# Side-chain edits to an antibody Fv against a stress-response A/B barrel protein

Target, a stress-response A/B barrel domain-containing protein from Bacteroidota: MKEEPVRHIVVLKFKDGASKEKVQQITDAFASLERKIPGITSFEHGVNNSQENLNKGFTHVFMVTFENIKARDAYLPHPEHQKFVELLTGSGILEDLFVVDFSLKLKK

Starting Fv: VH: EVQLVESGGVLVKPGGSLKLSCAASGFKVRFFAMSWVRQTPEKRLEWVATIRPLGDITYYTDDVKGRFTVSRDNARNNLFLQMSHLRSEDTGIYYCSRSSFGIGMNFWGRGTTLTVSS VL: DIQMTQSPTSLSVSVGETVTITCRISENIDGKLAWYQQKEGKSPQLLVYAATYLADGVPSRFSGSGSGTQYSLKINSLQSEDFGNYYCQHYYSYPLTFGGGTKVEIK

Backbone model:
Amino acid sequence: MKEEPVRHIVVLKFKDGASKEKVQQITDAFASLERKIPGITSFEHGVNNSQENLNKGFTHVFMVTFENIKARDAYLPHPEHQKFVELLTGSGILEDLFVVDFSLKLKK
Amino acid sequence: EVQLVESGGVLVKPGGSLKLSCAASGFKVRFFAMSWVRQTPEKRLEWVATIRPLGDITYYTDDVKGRFTVSRDNARNNLFLQMSHLRSEDTGIYYCSRSSFGIGMNFWGRGTTLTVSS
Amino acid sequence: DIQMTQSPTSLSVSVGETVTITCRISENIDGKLAWYQQKEGKSPQLLVYAATYLADGVPSRFSGSGSGTQYSLKINSLQSEDFGNYYCQHYYSYPLTFGGGTKVEIK
């Protein structure tokens, strides 16, 4: 029985001139999923501040931690997650995104 | 408003070729997997092909492999199905559809009718 | 390929009756099942996804249930606009397959 947490990392690139208000609406909507969807153990996000200039125009990073793979699998079809997907992809301000998921290898 | 409009369906003789188009509006196809589904004269629904958002991976039902090619033009918001070596069994209404992750096909076009007959 | 057996093939019912349509599947699909409604002359429309979630705008008289290899669509107090064809579909693995359909018609 595997109980390792899963990290779900979403990194967003917004179009030039994207409204700060719309960007904040997306951020707030994404953060709200923690309260609406079971199995999320943490939600963390921020704006790129790397000095290396290797972010390729991606600026907003979101990291969702699930208690296990089953929680991540249940999150994806969840109606609240689907509502957020429609908001994000229909916003008119999203240029690109990438997503990586991995199981957390815990220390000791 | 999400809309999908298929075109290109006509009467074609067996062995012929045809390219179907699907024009999308109200959303950007680049963020979604897109599929072709056909409906036979007997009203059965048959999945035909799916293409991933970037177009790098495609999937086909077995009986169309080698004959059909699905493609997308993300800049123009279009989906295509190139068909060759058509058979009478390919007759039907062809729909394009949008997939969201984990929920199947949440938007369908109006369909375009292909008839393969001598 | 995952086989989808939908029953009944047809139903003749009156407005106000409760209808249940069953989809039996040749292997466990872990709840990755959708139901579609197709009215005469129209395209299919998503009713239920992930076995139990209603698609946006679908009336609460529709419900999906089941797990593993057996799933059901229930229509409580059927309305006149509910007549048409219903299809189950899995999206567990490629190839994707549909059930054979159930025609729900007025008695």
């Amino acid at each position: 029985m595997k109980e390792e947490p899963v990290r779900h990392i979403v990194v967003l690139k917004f179009k030039d001139g994207a409204s700060k208000e719309k960007v904040q609406q997306i951020t707030d909507a994404f953060a709200s999923l923690e309260r609406k969807i079971p199995g999320i153990t943490s939600f963390e996000h921020g704006v790129n501040n790397s000095q290396e200039n290797l972010n390729k125009g991606f600026t907003h990073v979101f990291m969702v931690t699930f208690e296990n793979i089953k929680a991540r699998d249940a999150y994806l079809p969840h109606p609240e997650h689907q509502k957020f997907v429609e908001l994000l992809t229909g916003s008119g301000i999203l240029e690109d995104l990438f997503v990586v998921d991995f199981s957390l290898k815990l220390k000791k | 408003e999400v809309q999908l409009v298929e075109s290109g369906g006509v009467l074609v003789k067996p062995g012929g070729s045809l390219k179907l188009s699907c024009a999308a509006s109200g959303f950007k196809v680049r963020f979604f997997a897109m599929s072709w589904v056909r409906q036979t004269p007997e009203k059965r629904l048959e999945w035909v092909a799916t293409i991933r958002p970037l177009g790098d991976i495609t999937y086909y039902t077995d009986d169309v492999k080698g004959r059909f090619t699905v493609s997308r033009d993300n800049a123009r918001n279009n989906l295509f199905l190139q068909m060759s070596h058509l058979r009478s069994e390919d007759t039907g209404i062809y729909y394009c559809s949008r997939s969201s992750f984990g929920i199947g096909m949440n938007f369908w076009g109006r369909g375009t009718t292909l008839t393969v007959s001598s | 390929d995952i086989q989808m057996t939908q029953s009944p093939t047809s139903l003749s019912v009156s407005v106000g009756e409760t209808v249940t349509i069953t989809c039996r599947i040749s292997e466990n699909i872990d709840g990755k099942l959708a139901w579609y409604q197709q009215k005469e002359g129209k395209s299919p429309q998503l009713l239920v996804y992930a076995a139990t979630y209603l698609a946006d705008g679908v009336p609460s008289r529709f419900s999906g249930s089941g797990s593993g290899t057996q799933y059901s669509l229930k229509i409580n107090s059927l309305q006149s606009e509910d007549f048409g064809n219903y299809y189950c579909q899995h999206y567990y693995s490629y190839p994707l397959t549909f059930g054979g359909g159930t025609k729900v018609e007025i008695k």

The site spans target Asp73 to Thr89, a largely helical stretch with a loop at Pro77 and His78, and continues through Leu94 into a strand bearing Glu95, Asp96 and Leu97. All structures and binding effects described here come from computation, not experiment. Antibody residues are numbered sequentially along each chain.

## 1. Heavy-chain K28E

Heavy-chain K28E is predicted to stabilize binding. In CDR-H1, Lys28 has no steady target contact, and its replacement only grazes target Thr89. Heavy-chain Arg30 meanwhile trades a salt bridge with target Asp96 for a hydrogen bond to the backbone of target Leu94. The benefit may therefore be indirect, arising from the loop's altered charge or position. The edit is carried forward.

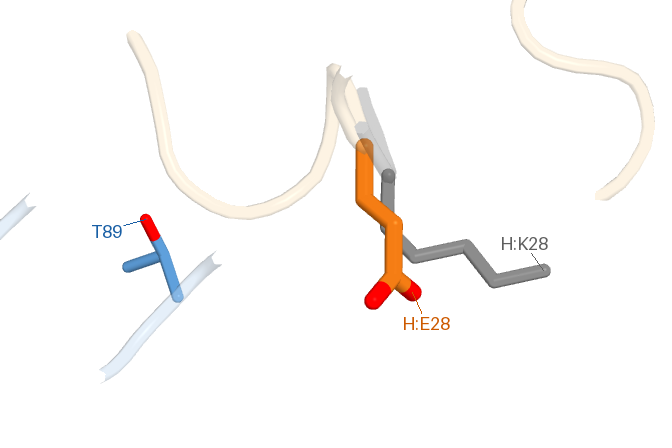
Heavy-chain K28E beside target Thr89, with the old side chain gray, the new one orange and target residues blue. Here and below, any dashes link polar atoms that lie close in one sampled model; the text goes by what most predictions agree on, which may be fewer bonds.

## 2. Heavy-chain F101E

For the heavy-chain F101E variant, predicted binding is essentially unchanged. Phe101 of CDR-H3 rests on target Leu76 in the starting design but has no steady contact in the best design so far, and glutamate merely brushes that leucine. Little packing appears to be at stake. The edit is not kept.

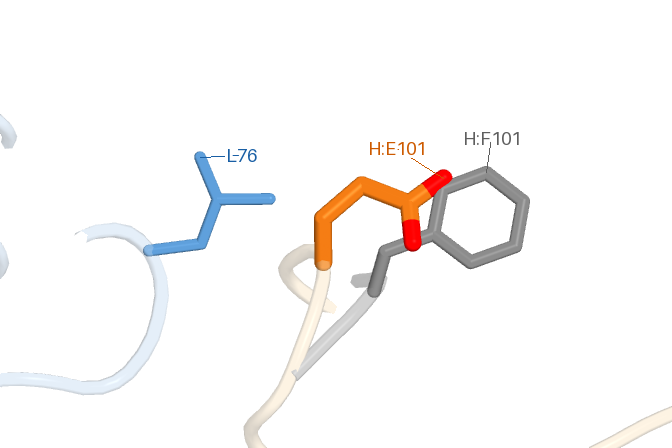
Heavy-chain F101E near target Leu76.

## 3. Heavy-chain E28K and G102Y, light-chain A50I and Y53W

With heavy-chain E28K and G102Y and light-chain A50I and Y53W, predicted affinity sinks far below that of the best design so far. Heavy-chain Lys28 lies near the like-charged target Lys15, and heavy-chain Arg30 returns from the target Leu94 backbone to Asp96. Heavy-chain Tyr102 adds packing on target Leu76 and Pro77. In CDR-L2, Ile50 keeps alanine's contact with target Pro77, while Trp53 holds His78 and Pro79 but loses Pro77. Repulsion or crowding could outweigh the added contacts, although no edit is isolated. None is kept.

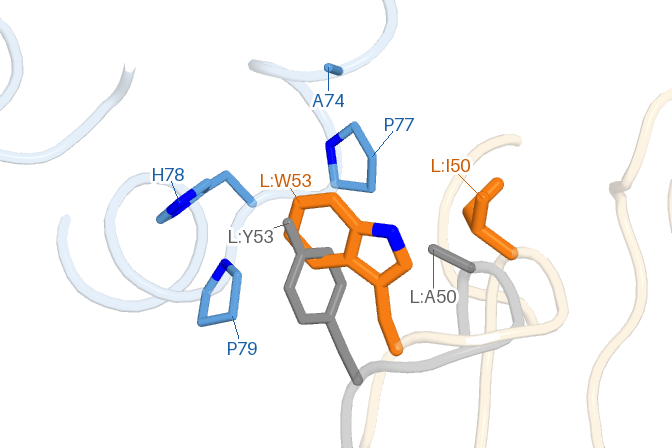
Light-chain Y53W and A50I with target Ala74, Pro77, His78 and Pro79.

## 4. Heavy-chain F32L

Given heavy-chain F32L, modelled binding drops sharply. Phe32 of CDR-H1 packs against target Thr89, whereas leucine makes no steady contact, and a new hydrogen bond from heavy-chain Ser100 to target Gln82 does not compensate. Reaching this helix seems to require the ring's size and shape as well as hydrophobicity. Phenylalanine stays.

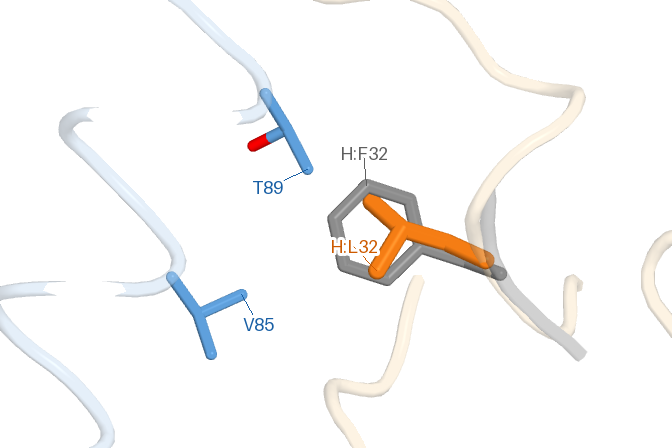
Heavy-chain F32L with target Val85 and Thr89.

## 5. Heavy-chain F31L

Heavy-chain F31L is computed to be strongly destabilizing for binding. Phe31, also in CDR-H1, lies across target Thr89, Leu94 and Leu97. Leucine keeps Thr89 and Leu97 but loses Leu94, suggesting that a smaller aliphatic group covers this nonpolar patch incompletely. The edit is discarded.

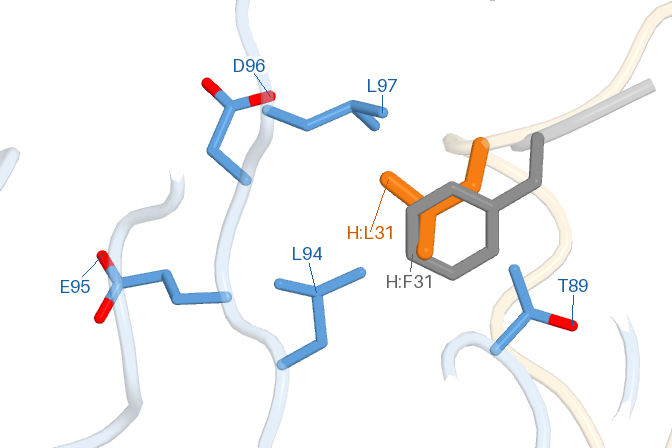
Heavy-chain F31L with target Thr89 and Leu94 through Leu97.

## 6. Heavy-chain R30K

For the heavy-chain R30K variant, binding is expected to remain about the same. Arg30 of CDR-H1 hydrogen-bonds to the backbone of target Leu94 and Glu95, while lysine reaches only Glu95. Heavy-chain Glu28 gains a salt bridge with target Lys15, which may offset the loss. Either basic side chain appears workable, and arginine is retained.

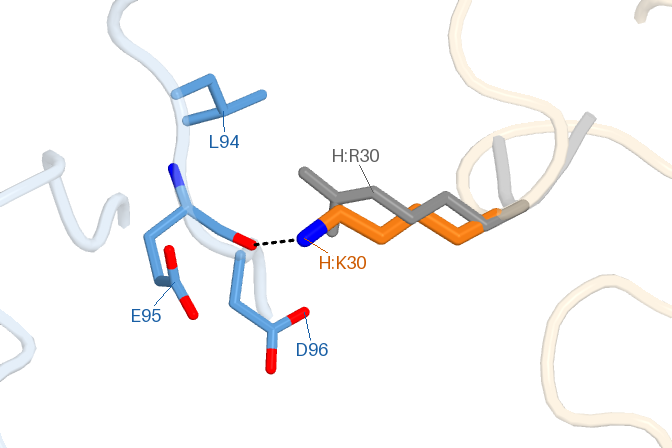
Heavy-chain R30K with target Leu94, Glu95 and Asp96.

## 7. Heavy-chain I103V, light-chain K32R

With heavy-chain I103V and light-chain K32R, predicted affinity rises above that of the best design so far. In CDR-H3, Val103 preserves isoleucine's packing on target Gln82 but gives up Pro77. In CDR-L1, Lys32 scarcely reaches target Asp73, whereas arginine forms a salt bridge with it. The longer reach of arginine is a plausible explanation, but the two contributions cannot be separated. Both edits are carried forward.

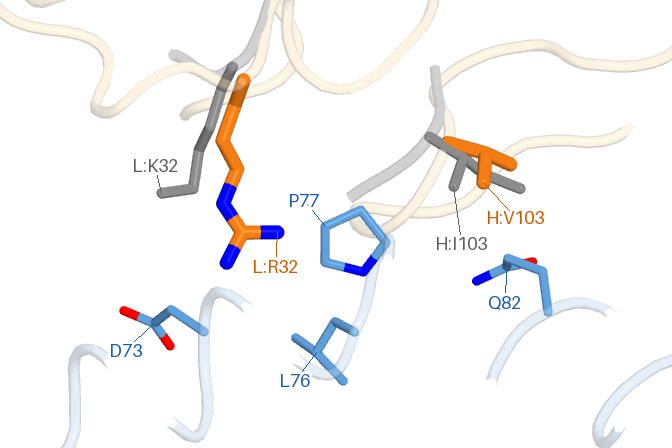
Heavy-chain I103V and light-chain K32R with target Asp73, Leu76, Pro77 and Gln82.

## 8. Heavy-chain G102E, light-chain Y49I

Given heavy-chain G102E and light-chain Y49I, modelled binding drops. In CDR-H3, Glu102 packs on target Leu76, which glycine only skims. In the light-chain framework, Ile49 meets target Pro77 as tyrosine does. Heavy-chain Val103 and Phe107 also gain packing, so the contacts do not explain the decline. A charge against leucine, or the loss of glycine's flexibility, could contribute. Neither edit is kept.

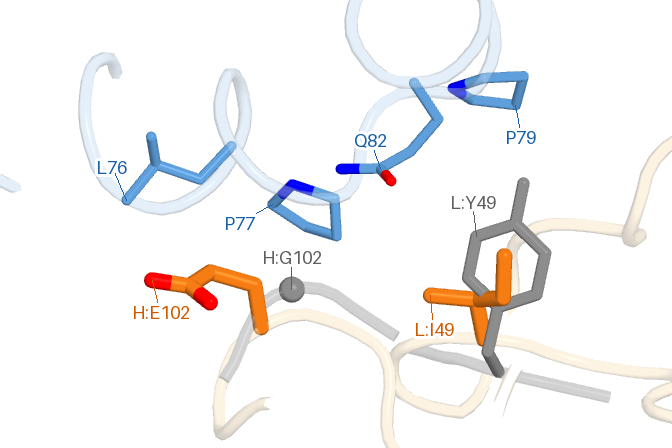
Light-chain Y49I and heavy-chain G102E with target Leu76, Pro77, Pro79 and Gln82.

## 9. Heavy-chain R98Q and N106A, light-chain Y49K and Y53F

Together, heavy-chain R98Q and N106A and light-chain Y49K and Y53F are predicted to destabilize binding severely. In CDR-H3, Gln98 loses arginine's salt bridge to target Glu86, and Ala106 loses asparagine's faint contact with it. That glutamate now lies near the like-charged light-chain Asp56. Light-chain Lys49 leaves target Pro77 and just touches Gln82, while light-chain Phe53 keeps Pro79 but loses Pro77 and His78. Both charge pairing and packing suffer, and either could account for the result. The set is discarded.

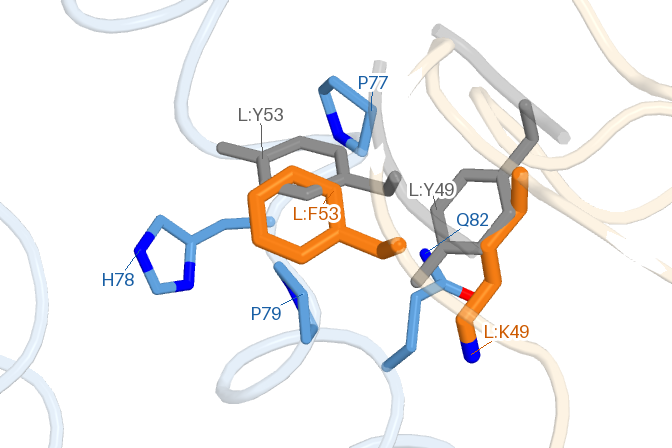
Light-chain Y53F and Y49K with target Pro77, His78, Pro79 and Gln82.

## 10. Heavy-chain T58V and N106K, light-chain D30N and Y94F

For the variant with heavy-chain T58V and N106K and light-chain D30N and Y94F, predicted binding improves. Heavy-chain Lys106 turns a marginal contact with target Glu86 into a salt bridge. Light-chain Asn30 comes just within reach of target Asp73, and removing a negative charge there may help. Light-chain Arg32 gains a hydrogen bond to the backbone of that aspartate, while light-chain Tyr49 loses its packing on target Pro77. Heavy-chain position 58 and light-chain position 94 make no steady contact before or after. All four edits are carried forward.

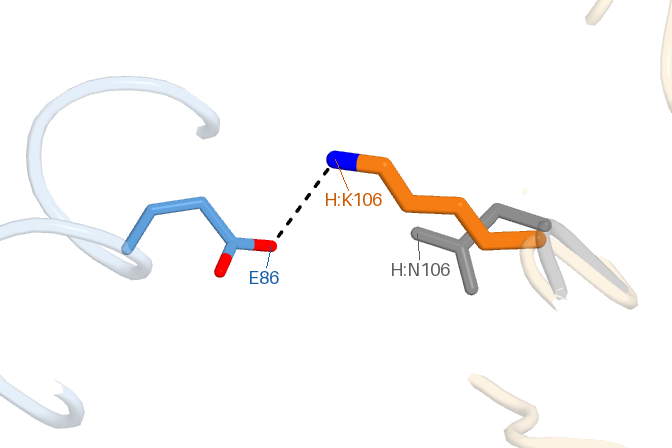
Heavy-chain N106K with target Glu86.

## 11. Heavy-chain R98Y, light-chain Y49W, A50V and Y53H

With heavy-chain R98Y and light-chain Y49W, A50V and Y53H, computed affinity falls far below that of the best design so far. Heavy-chain Tyr98 forfeits the salt bridge to target Glu86. On the light chain, Trp49 packs on target Pro79, which tyrosine only grazes, Val50 maintains contact with Pro77, and His53 keeps Pro79 but loses His78. As in design 9, heavy-chain Arg98 and light-chain Tyr53 are replaced together, so their shares remain unresolved. None of the edits is kept.

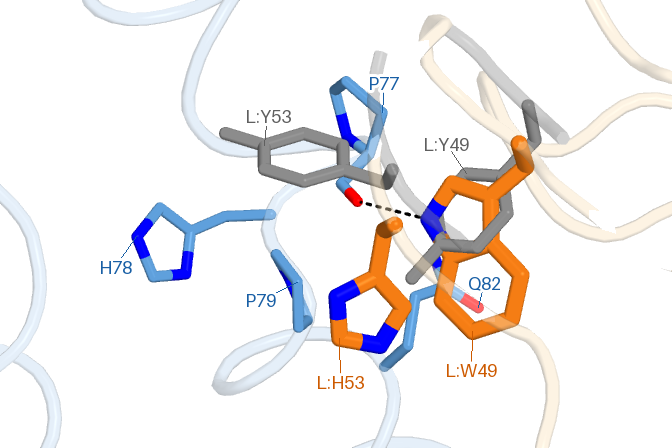
Light-chain Y53H and Y49W with target Pro77, His78, Pro79 and Gln82.

## 12. Heavy-chain K106R, light-chain Y53V

Given heavy-chain K106R and light-chain Y53V, predicted binding drops steeply. Heavy-chain Arg106 preserves the salt bridge to target Glu86. Light-chain Val53 still meets target Pro79 but, lacking tyrosine's broad ring, no longer packs on His78. This loss is the likelier cause, although neither edit is tested alone. Both are discarded.

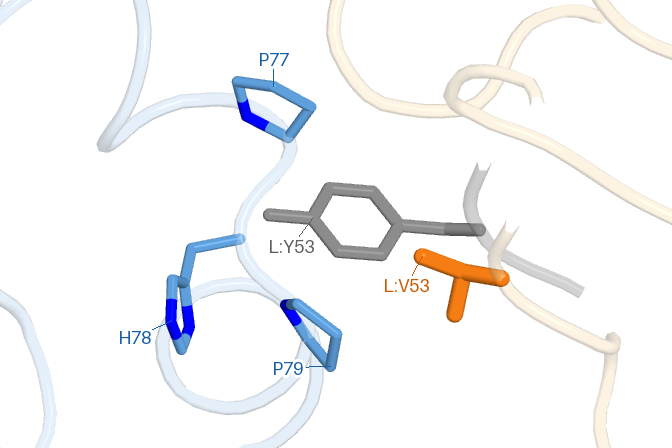
Light-chain Y53V with target Pro77, His78 and Pro79.

## 13. Heavy-chain K106T

Heavy-chain K106T is modelled as destabilizing for binding. Short, neutral threonine makes no steady contact where lysine pairs with target Glu86. Light-chain Arg32 also shifts from a backbone hydrogen bond to a salt bridge with target Asp73. This single edit supports a role for Lys106 in the gain of design 10, and lysine stays.

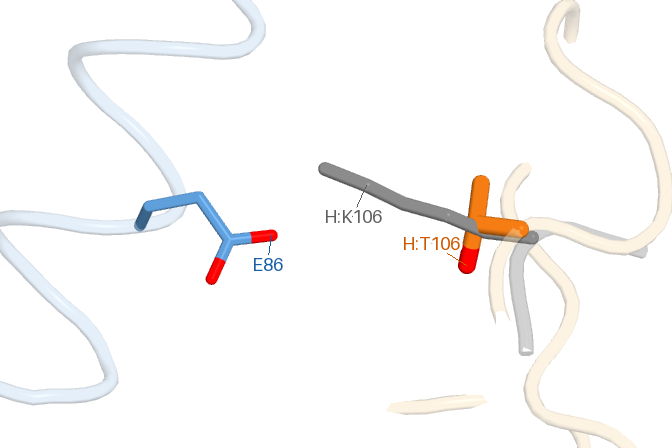
Heavy-chain K106T with target Glu86.

## 14. Heavy-chain F31Q

For the heavy-chain F31Q variant, predicted binding deteriorates greatly. Glutamine replaces the ring's packing on target Thr89, Leu94 and Leu97 with a hydrogen bond to the Leu94 backbone. Heavy-chain Arg30 loses its own bond to that backbone, while heavy-chain Glu28 pairs with target Lys15. Polar contacts appear to be a poor substitute for covering this patch. The edit is not kept.

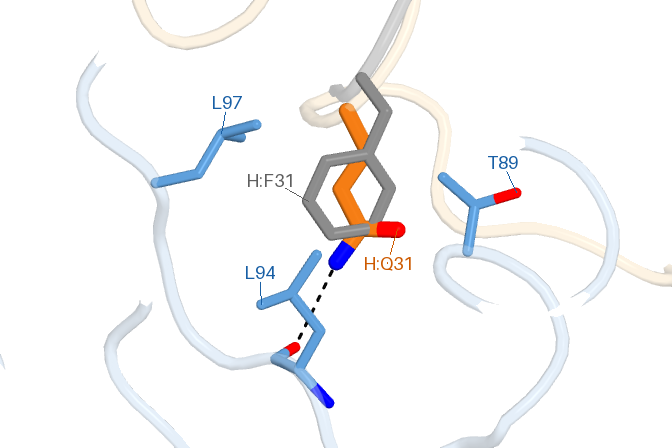
Heavy-chain F31Q with target Thr89, Leu94 and Leu97.

## 15. Light-chain N30Y and R32F

With light-chain N30Y and R32F, expected affinity sinks below that of the best design so far. In CDR-L1, Tyr30 loses asparagine's light contact with target Asp73, and Phe32 hardly touches it, having no side-chain donor to replace arginine's hydrogen bond. Light-chain Tyr49 regains packing on target Pro77, but this acidic edge seems to prefer polar partners. Neither edit is kept.

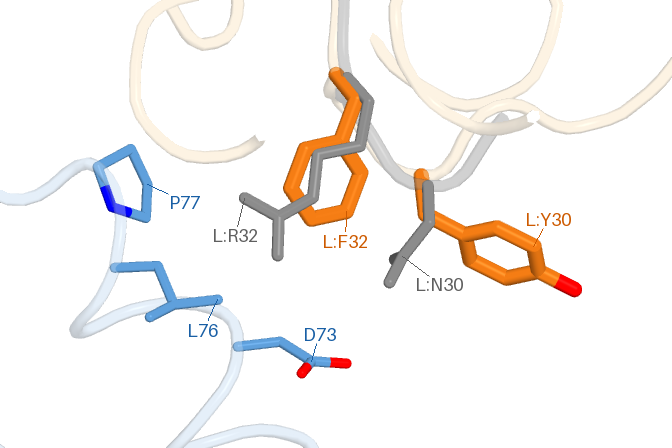
Light-chain R32F and N30Y with target Asp73, Leu76 and Pro77.

## 16. Heavy-chain F31S and V103I

Given heavy-chain F31S and V103I, predicted binding drops sharply. Beforehand, heavy-chain Phe31 covers target Thr89, Leu94 and Leu97, and heavy-chain Val103 meets target Gln82. The variant cannot be placed reliably on the target, so its contacts are unknown. Because Ile103 is tolerated in earlier designs and the other Phe31 replacements fare badly, serine is the more probable cause. Both edits are discarded.

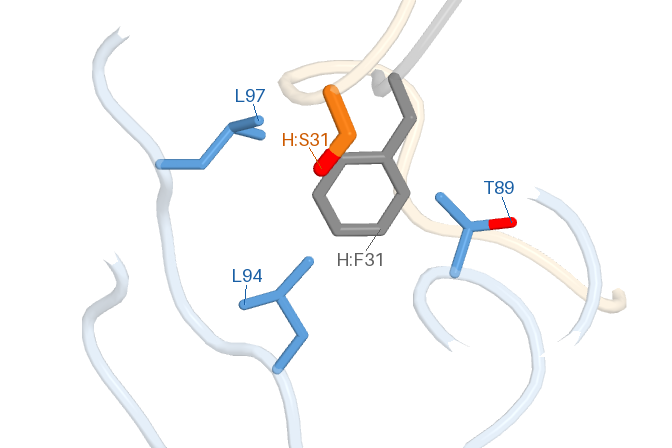
Heavy-chain F31S with target Thr89, Leu94 and Leu97.

## The final design and the target's preferences

Design 10 is the overall best, with a confidently modelled interface and far better predicted binding than the start. It carries heavy-chain K28E, T58V, I103V and N106K and light-chain D30N, K32R and Y94F.

Final Fv: VH: EVQLVESGGVLVKPGGSLKLSCAASGFEVRFFAMSWVRQTPEKRLEWVATIRPLGDIVYYTDDVKGRFTVSRDNARNNLFLQMSHLRSEDTGIYYCSRSSFGVGMKFWGRGTTLTVSS VL: DIQMTQSPTSLSVSVGETVTITCRISENINGRLAWYQQKEGKSPQLLVYAATYLADGVPSRFSGSGSGTQYSLKINSLQSEDFGNYYCQHYYSFPLTFGGGTKVEIK

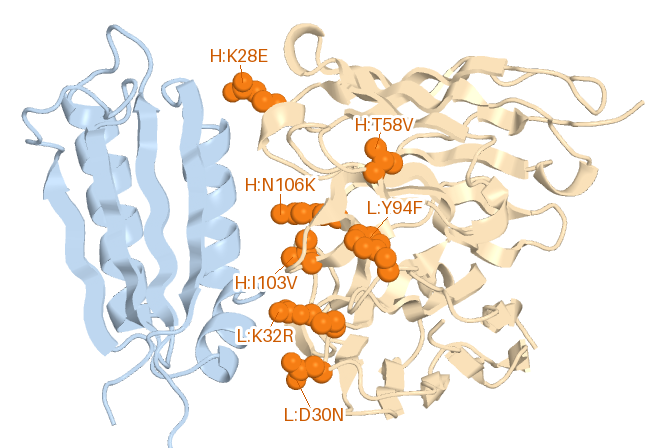
The whole final complex, with the target pale blue, the binder pale orange and side chains that differ from the start as orange spheres.

The predictions most clearly favor phenylalanine at heavy-chain position 31, across target Thr89, Leu94 and Leu97, and at position 32, against target Val85 and Thr89. They also favor light-chain Tyr53 on target His78 and Pro79, although it is only ever replaced alongside other edits. Smaller nonpolar residues complete the packing, with light-chain Ala50 on target Pro77 and heavy-chain Val103 on target Gln82.

Around these contacts, the predictions favor long, basic side chains: heavy-chain Arg98 and Lys106 at target Glu86, light-chain Arg32 at target Asp73, and arginine or lysine at heavy-chain position 30 along the target backbone near Glu95. Positive charge does not help everywhere, since glutamate fares better than lysine at heavy-chain position 28, near target Lys15.

The changes to avoid are shrinking the CDR-H1 rings or making them polar, and neutralizing the partners of target Glu86. Extra bulk around target Leu76 and Pro77 also warrants caution, as the designs that enlarge heavy-chain Gly102 gain contacts yet lose predicted affinity.